The target is a cytoplasmic protein from Moraxella, or possibly one domain of it.

Target sequence: MKSYPIFELKALHGLCTNHRNLLKKYQQCACFHCLTYFDYSDIQKEDWIDNNDTALCPYCGIDAVLPNDFNNLIEENLLKTMQKYFFS

Starting binder sequence: MKITPQELAEEFVDILLAQGYSSAEEAFERNAEWMRRQFEERLGEPGKESGKAVEWLAARRLRELLQ

The predicted pose of the binder on its target:
Amino acid sequence: MKSYPIFELKALHGLCTNHRNLLKKYQQCACFHCLTYFDYSDIQKEDWIDNNDTALCPYCGIDAVLPNDFNNLIEENLLKTMQKYFFS
Amino acid sequence: MKITPQELAEEFVDILLAQGYSSAEEAFERNAEWMRRQFEERLGEPGKESGKAVEWLAARRLRELLQ
Repeated sequence: MKSYPIFELKALHGLCTNHRNLLKKYQQCACFHCLTYFDYSDIQKEDWIDNNDTALCPYCGIDAVLPNDFNNLIEENLLKTMQKYFFS
Repeated sequence: MKITPQELAEEFVDILLAQGYSSAEEAFERNAEWMRRQFEERLGEPGKESGKAVEWLAARRLRELLQ
């Protein structure tokens, strides 16, 4: 039922690269490739690319990690919509 | 004078709504570059990264308020 306009999806997509400080600040992460929510501490040293500034998802290995806070800023339906738009 | 990305997004959305936009897409797309530049200037650190966060939060709030 709920839909998201493309301009919002594209703005959110900008947060999946060069985001290490945001991920550290919010501590919570979400991957829009495998739909896994996880902690910043799950990201291992070898999972960082782009001069250690972009995280790869520690569960699927794709550079689709978004910052998410404890209040679940990125709801499940939005995360699924991101997956469909960018990966299908 | 540390403002959060959420607070800054709310401030700029209020400015856009005062201009009379009725379309969230129009409001966002006409102002996205300007907002990003202002966000980076206002936040100071980490400028580009936090500016992207504010931009997305502004997009979400515009969608929520203008439906």

All structures and binding effects described here come from computation rather than measurement.

In the first round, the binder is altered by Glu25Asp/Glu29Arg/Ala59Ile, and its predicted grip is greatly loosened. In the starting design, Glu25 on helix 2 and Ala59 on helix 3 lie against the target's Phe7, which Glu29 only grazes. The variant cannot be placed reliably on the target. A branched isoleucine may crowd Phe7, but the edits cannot be separated. The starting design remains the incumbent, the best so far and the basis for further edits.

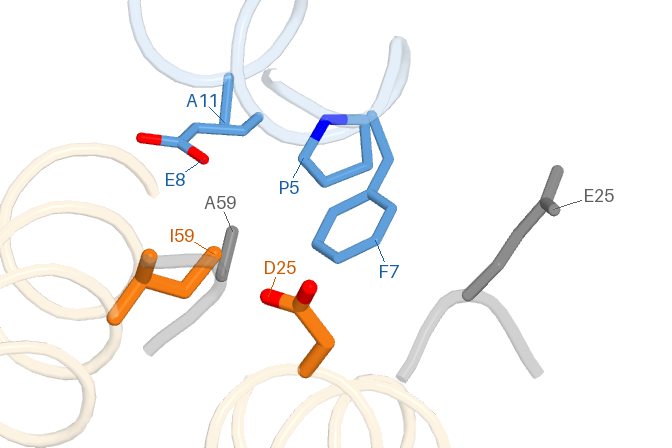
Ala59Ile and Glu25Asp are shown with old side chains in gray, new ones in orange, and target Pro5, Phe7, Glu8 and Ala11 in blue. Each close-up shows one of several predicted models, with close polar atoms joined by dashes; some don't hold up in repeat predictions, and the text doesn't count them.

For predicted binding, Glu49Ser/Trp56Asn/Arg60Asn is very harmful. Along the incumbent's helix 3, Glu49 hydrogen-bonds to the target backbone from Arg20 to Leu22, Trp56 rests on target Ala11, Leu12, Leu15 and Leu73, and Arg60 reaches target Glu8 and the Leu73 backbone. Short polar replacements probably cannot span these distances or cover the nonpolar surface, and no credible complex emerges.

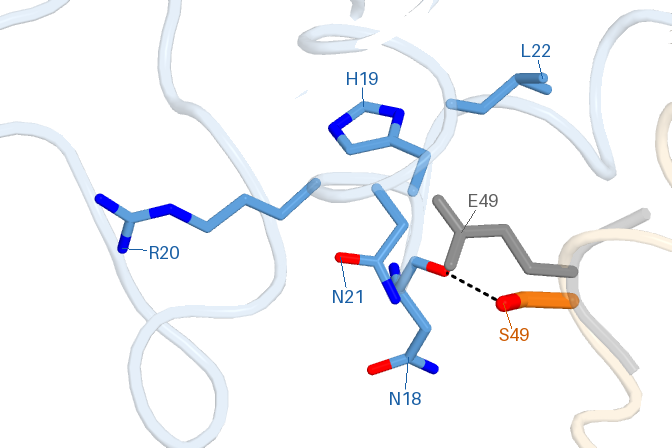
Glu49Ser is shown beside the target stretch from Asn18 to Leu22.

Adding Phe39Ala to the binder in round three should make binding tighter. Neither residue at this helix 2 position keeps up any contact with the target, although binder Glu49 now also meets target Asn18. The contacts do little to explain the gain, which may be an indirect effect of how the helices settle. The edit is carried forward.

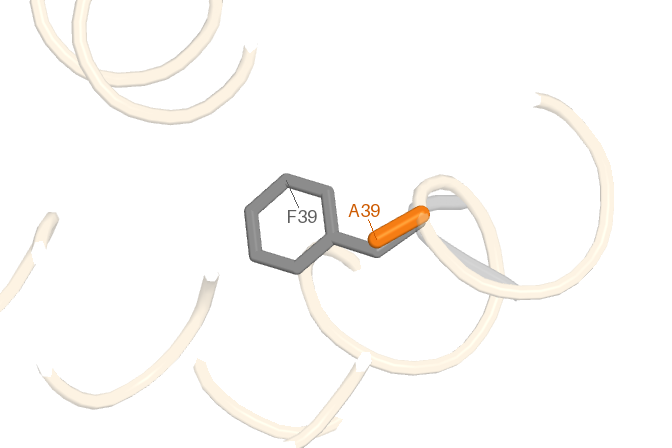
Phe39Ala is shown with no target residue near enough to draw.

With Phe28Trp/Arg63Lys, the binder's modelled hold becomes much looser. Tryptophan keeps the contact with target Phe7 and extends to Ala11. Lysine preserves the salt bridge to target Glu8 but trades packing against Tyr4 for a hydrogen bond to the Ser3 backbone. Elsewhere, binder Arg60 gains a salt bridge to target Glu75, while binder Glu49 loses its Asn18 contact and its bond to the Leu22 backbone, suggesting that the whole binder shifts. Both edits are dropped.

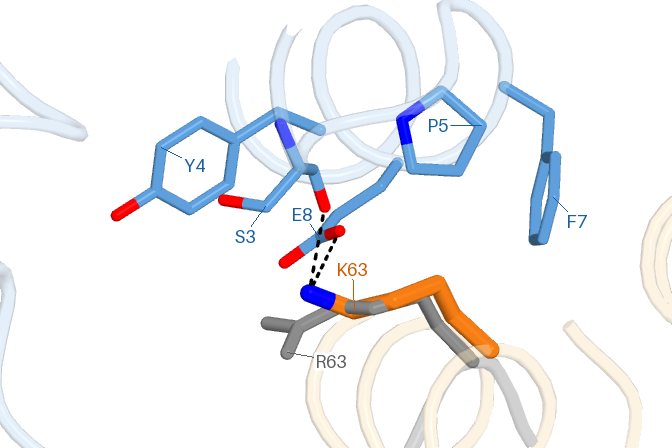
Arg63Lys is shown with target Ser3, Tyr4, Pro5 and Glu8.

In round five, Phe28Met is predicted to harm binding. Methionine still lies against target Phe7; binder Glu55 picks up target Ala11, and binder Ala59 parts from target Glu8. A flexible chain may match the Phe7 ring less well than another flat ring does, and Phe28 stays.

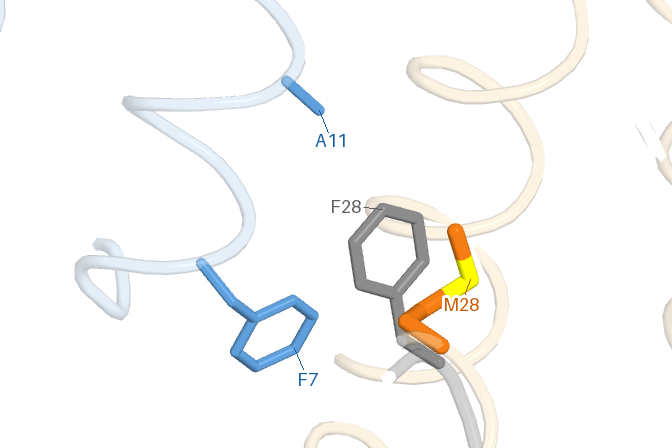
Phe28Met is shown beside target Phe7 and Ala11.

Introducing Ala59Phe/Arg63Glu should make binding far weaker. The incumbent's Ala59 sits close against target Phe7 and Glu8, while its Arg63 lies along Tyr4 and Pro5 and pairs with Glu8. The variant finds no dependable binding position and is discarded. The phenyl ring may not fit, and glutamate would face a like charge in Glu8; either could be responsible.

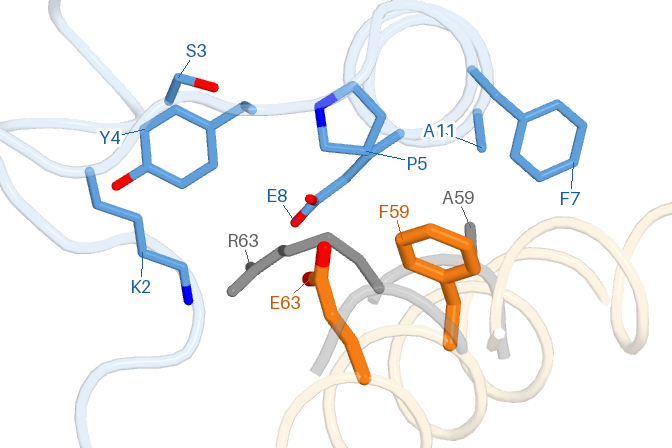
Arg63Glu and Ala59Phe are shown with target Tyr4, Pro5, Phe7 and Glu8.

Round seven alters the binder by Ser50Tyr/Glu55Asp, and its computed grip tightens. Where Ser50 only brushes target Leu22, tyrosine lies against both Asn21 and Leu22. Asp55 just reaches target Ala11, whereas Glu55 has no lasting contact, and binder Trp56 gains target Ile74. The surface covered by the tyrosine is a plausible cause, though neither edit is tested alone. Both enter the incumbent.

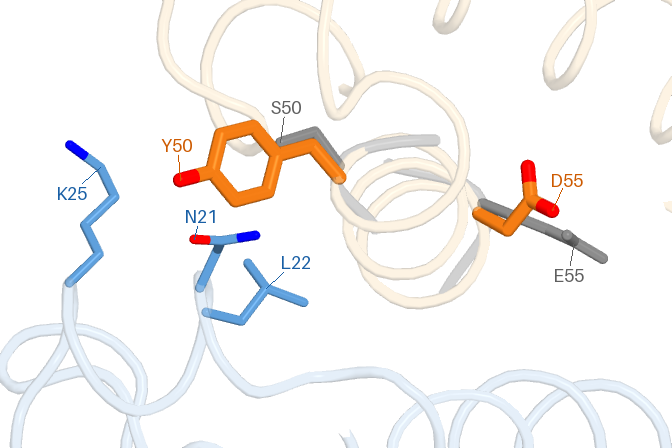
The Ser50Tyr/Glu55Asp variant is shown near target Asn21, Leu22 and Lys25.

For modelled binding, Trp56Asn alone is severely damaging. The incumbent's tryptophan covers target Ala11, Leu12, Leu15 and Ile74, and without it no trustworthy complex is obtained. This patch appears to need a large nonpolar partner that shields it from water, which a small amide cannot do. The edit is rejected.

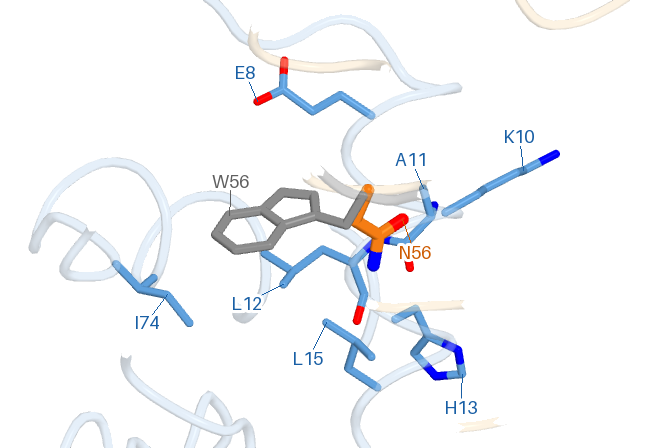
Trp56Asn is overlaid on the earlier design's pose, near target Ala11, Leu12, Leu15 and Ile74.

Adding Lys52Arg should make binding scarcely different. Both side chains donate hydrogen bonds to the target backbone at Gly14 and Thr17. Arginine adds a bond to the Asn18 backbone but gives up lysine's packing against Gly14 and Leu15, so gain and loss may cancel. The incumbent keeps Lys52.

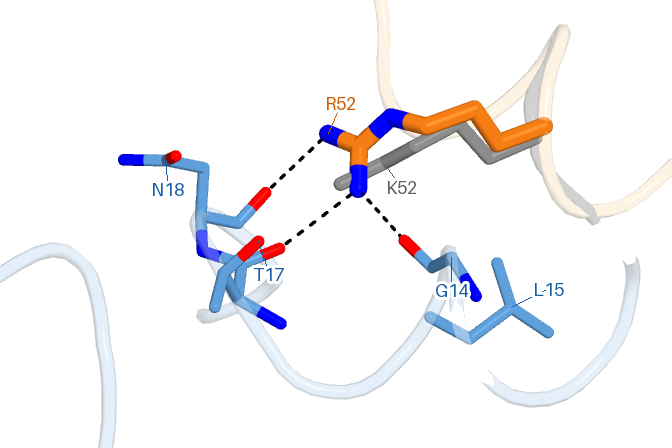
Lys52Arg is shown with target Gly14, Leu15, Thr17 and Asn18.

In round ten the binder receives Glu49Ala/Trp56Leu/Arg60Tyr, and its predicted hold slackens sharply. Alanine cannot make Glu49's hydrogen bonds, leucine offers less surface than tryptophan to target Leu12 and Leu15, and tyrosine removes a positive charge beside target Glu8. Because no convincing bound arrangement is found, these explanations remain conjecture. The incumbent stands.

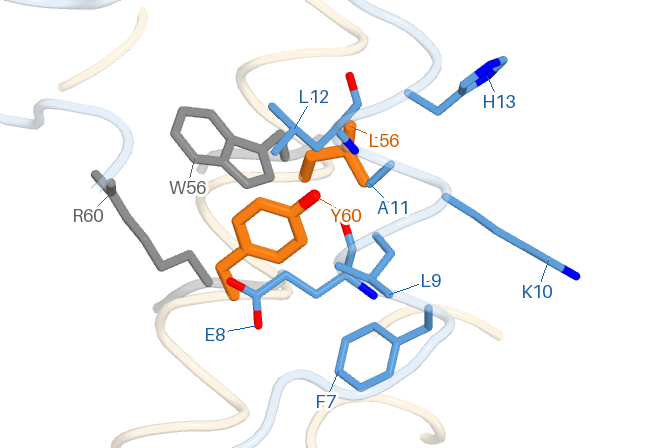
Trp56Leu and Arg60Tyr are overlaid on the earlier design's pose, near target Phe7, Glu8, Ala11 and Leu12.

For computed binding, Glu49Arg/Ala53Tyr is largely inconsequential. Arg49 gives up the backbone bonds to target Arg20, Asn21 and Leu22, but binds the Asn18 backbone and forms a salt bridge with the target's Asp53, previously a like-charged neighbor. The binder's Tyr53 reaches beyond alanine's contact with target Leu22 to Leu15 and Tyr26. The new interactions may merely offset those lost, and neither edit is kept.

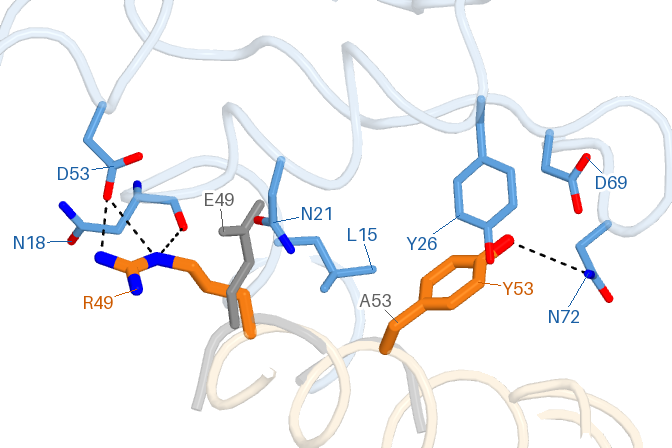
Glu49Arg and Ala53Tyr are shown with target Leu15, Asn18, Tyr26 and Asp53.

Introducing Phe28His/Glu49Ile should leave binding about as strong as before. Histidine keeps a flat ring against target Phe7. Isoleucine replaces glutamate's hydrogen bonding with packing against target Leu15, His19 and Leu22, while binder Lys52 loses its backbone bonds to Gly14 and Thr17. Nonpolar contact can perhaps stand in for polar contact here. The incumbent is unchanged.

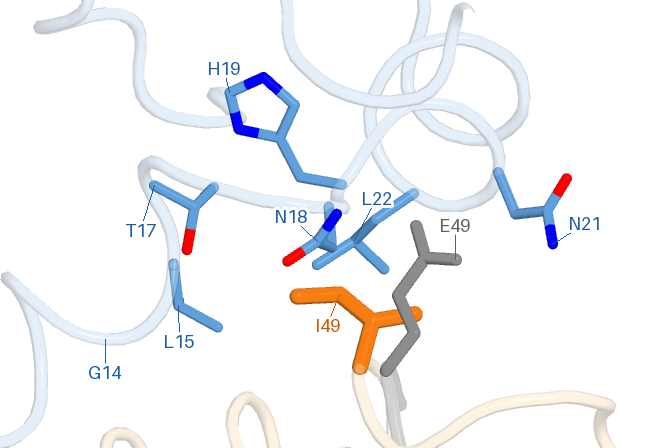
Glu49Ile is shown with target Leu15, His19, Asn21 and Leu22.

Round thirteen alters the binder by Ala24Ile, and its expected grip is much loosened. Both residues touch target Phe7 from helix 2, and binder Arg63 even gains packing against target Glu8, so the contacts do not account for the loss. The space beside Phe7 may simply suit a small residue, and Ala24 is retained.

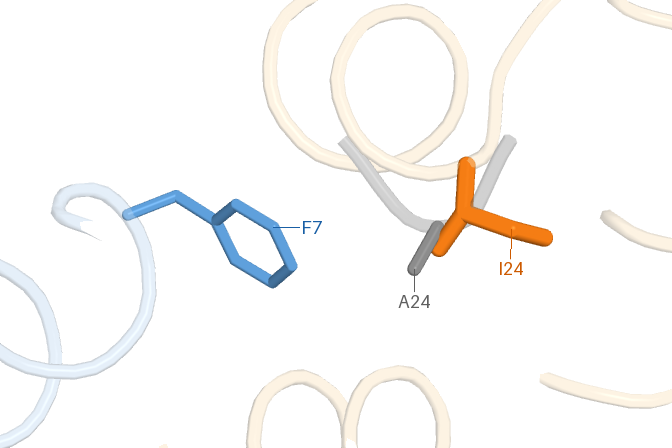
Ala24Ile is shown beside target Phe7.

Asp55Asn/Arg60Leu/Arg63Ala is detrimental to predicted binding. Asn55 loses a marginal contact with target Ala11, and Leu60 lies against target Glu8 as arginine does. Ala63 only skims the target, forfeiting the Glu8 salt bridge and the close packing with Tyr4 and Pro5. That loss is the likeliest cause, although it is not isolated, and all three edits are set aside.

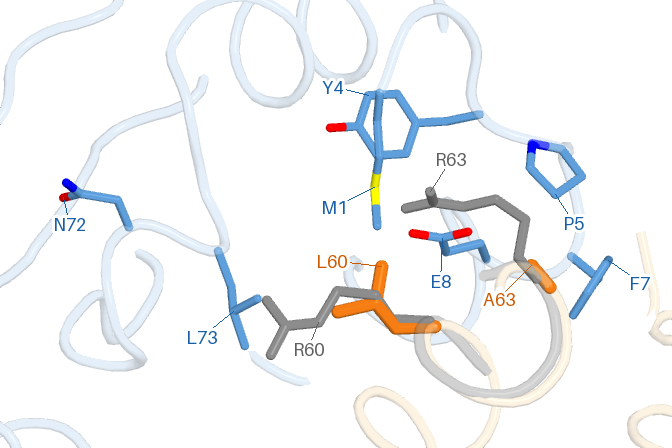
Arg63Ala and Arg60Leu are shown with target Tyr4, Pro5, Glu8 and Leu73.

Adding Leu16Ile/Trp56Phe/Leu66Met should make binding tighter. Binder positions 16, on helix 1, and 66, on helix 3, have no persistent target contact before or after. Phe56 keeps target Ala11, Leu12 and Leu15, and exchanges Ile74 for Glu8, Leu73 and Leu78. The smaller ring may seat more snugly among the leucines, though the other edits could contribute through the binder's fold. All three pass into the incumbent.

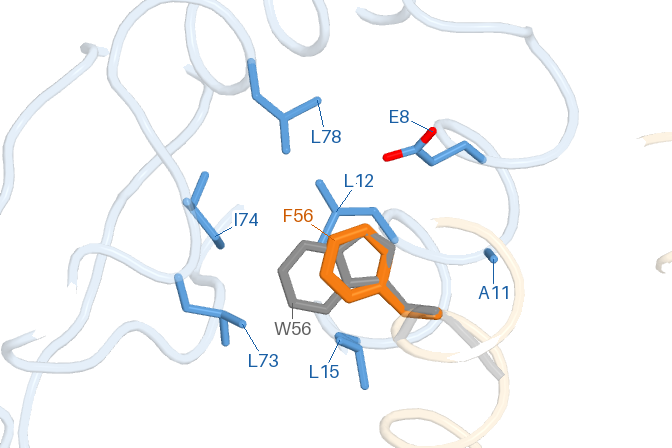
Trp56Phe is shown with target Ala11, Leu12, Leu15, Leu73, Ile74 and Leu78.

When the binder takes Ala53Tyr/Ala59Thr, its modelled hold weakens greatly. Tyr53 again adds target Leu15 and Tyr26, and hydrogen-bonds to Asp69, while Thr59 keeps alanine's contacts with target Phe7 and Glu8. However, binder Glu49 and Lys52 lose interactions with target Asn18, and binder Tyr50 leaves Asn21. Since Tyr53 is tolerated in round eleven, suspicion falls on the branched threonine, although the backgrounds differ. Neither edit is adopted.

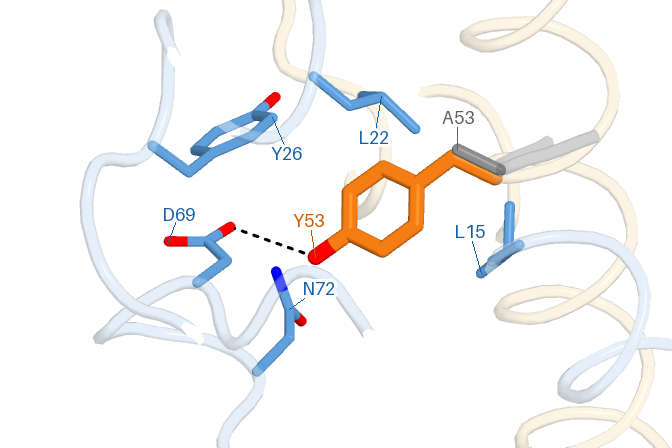
Ala53Tyr is shown with target Leu15, Leu22, Tyr26 and Asp69.

For predicted binding, Phe28Ile is harmful. Isoleucine still meets target Phe7, and binder Arg60 gains packing against target Glu8, so no lost contact explains the result. As with methionine, an aliphatic chain seems a poorer partner for Phe7 than a compact aromatic ring, and Phe28 remains.

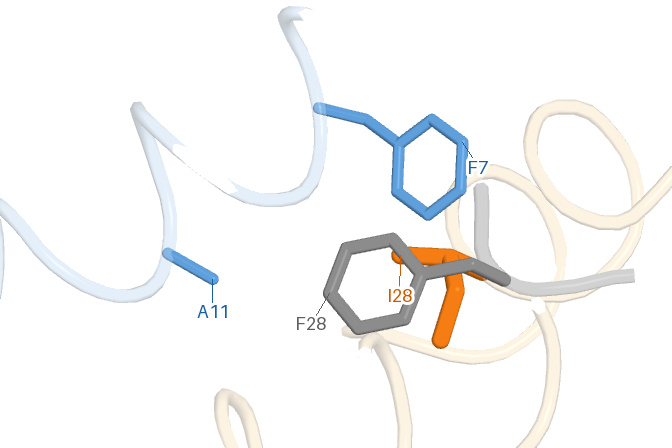
Phe28Ile is shown beside target Phe7 and Ala11.

The best design overall is therefore that of round fifteen, which carries Leu16Ile/Phe39Ala/Ser50Tyr/Glu55Asp/Trp56Phe/Leu66Met. It is predicted to bind far better than the starting design, and its interface is modelled with confidence.

Final binder sequence: MKITPQELAEEFVDIILAQGYSSAEEAFERNAEWMRRQAEERLGEPGKEYGKAVDFLAARRLRELMQ

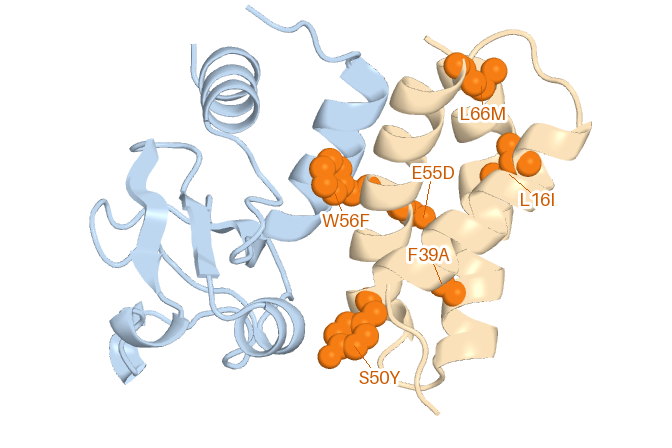
The whole final complex is shown with the target in pale blue, the binder in pale orange, and side chains that differ from the start as orange spheres.

Taken together, the predictions favor a binder whose helix 3 presents an aromatic residue at position 56 to the target's nonpolar patch around Ala11, Leu12 and Leu15. Phenylalanine appears in the best design and tryptophan also serves, whereas a small polar residue should be avoided. Around target Phe7, they favor a compact ring at binder position 28, preferably phenylalanine over an aliphatic chain, with alanines at 24 and 59. Every variant that enlarges either alanine fares far worse, although only position 24 is tested alone. Near target Glu8, arginines at binder positions 60 and 63 are preferred, on the evidence of combined edits.

Toward the other end of helix 3, the predictions are more permissive. They favor Tyr50 against target Asn21 and Leu22, and accept either lysine or arginine at binder position 52 as a donor to the target backbone. Binder Glu49 supplies further backbone hydrogen bonds, but arginine and isoleucine are each tolerated in paired edits that provide other contacts. Added contacts alone do not guarantee better predicted binding, and an edit away from the interface, such as Phe39Ala, can improve it.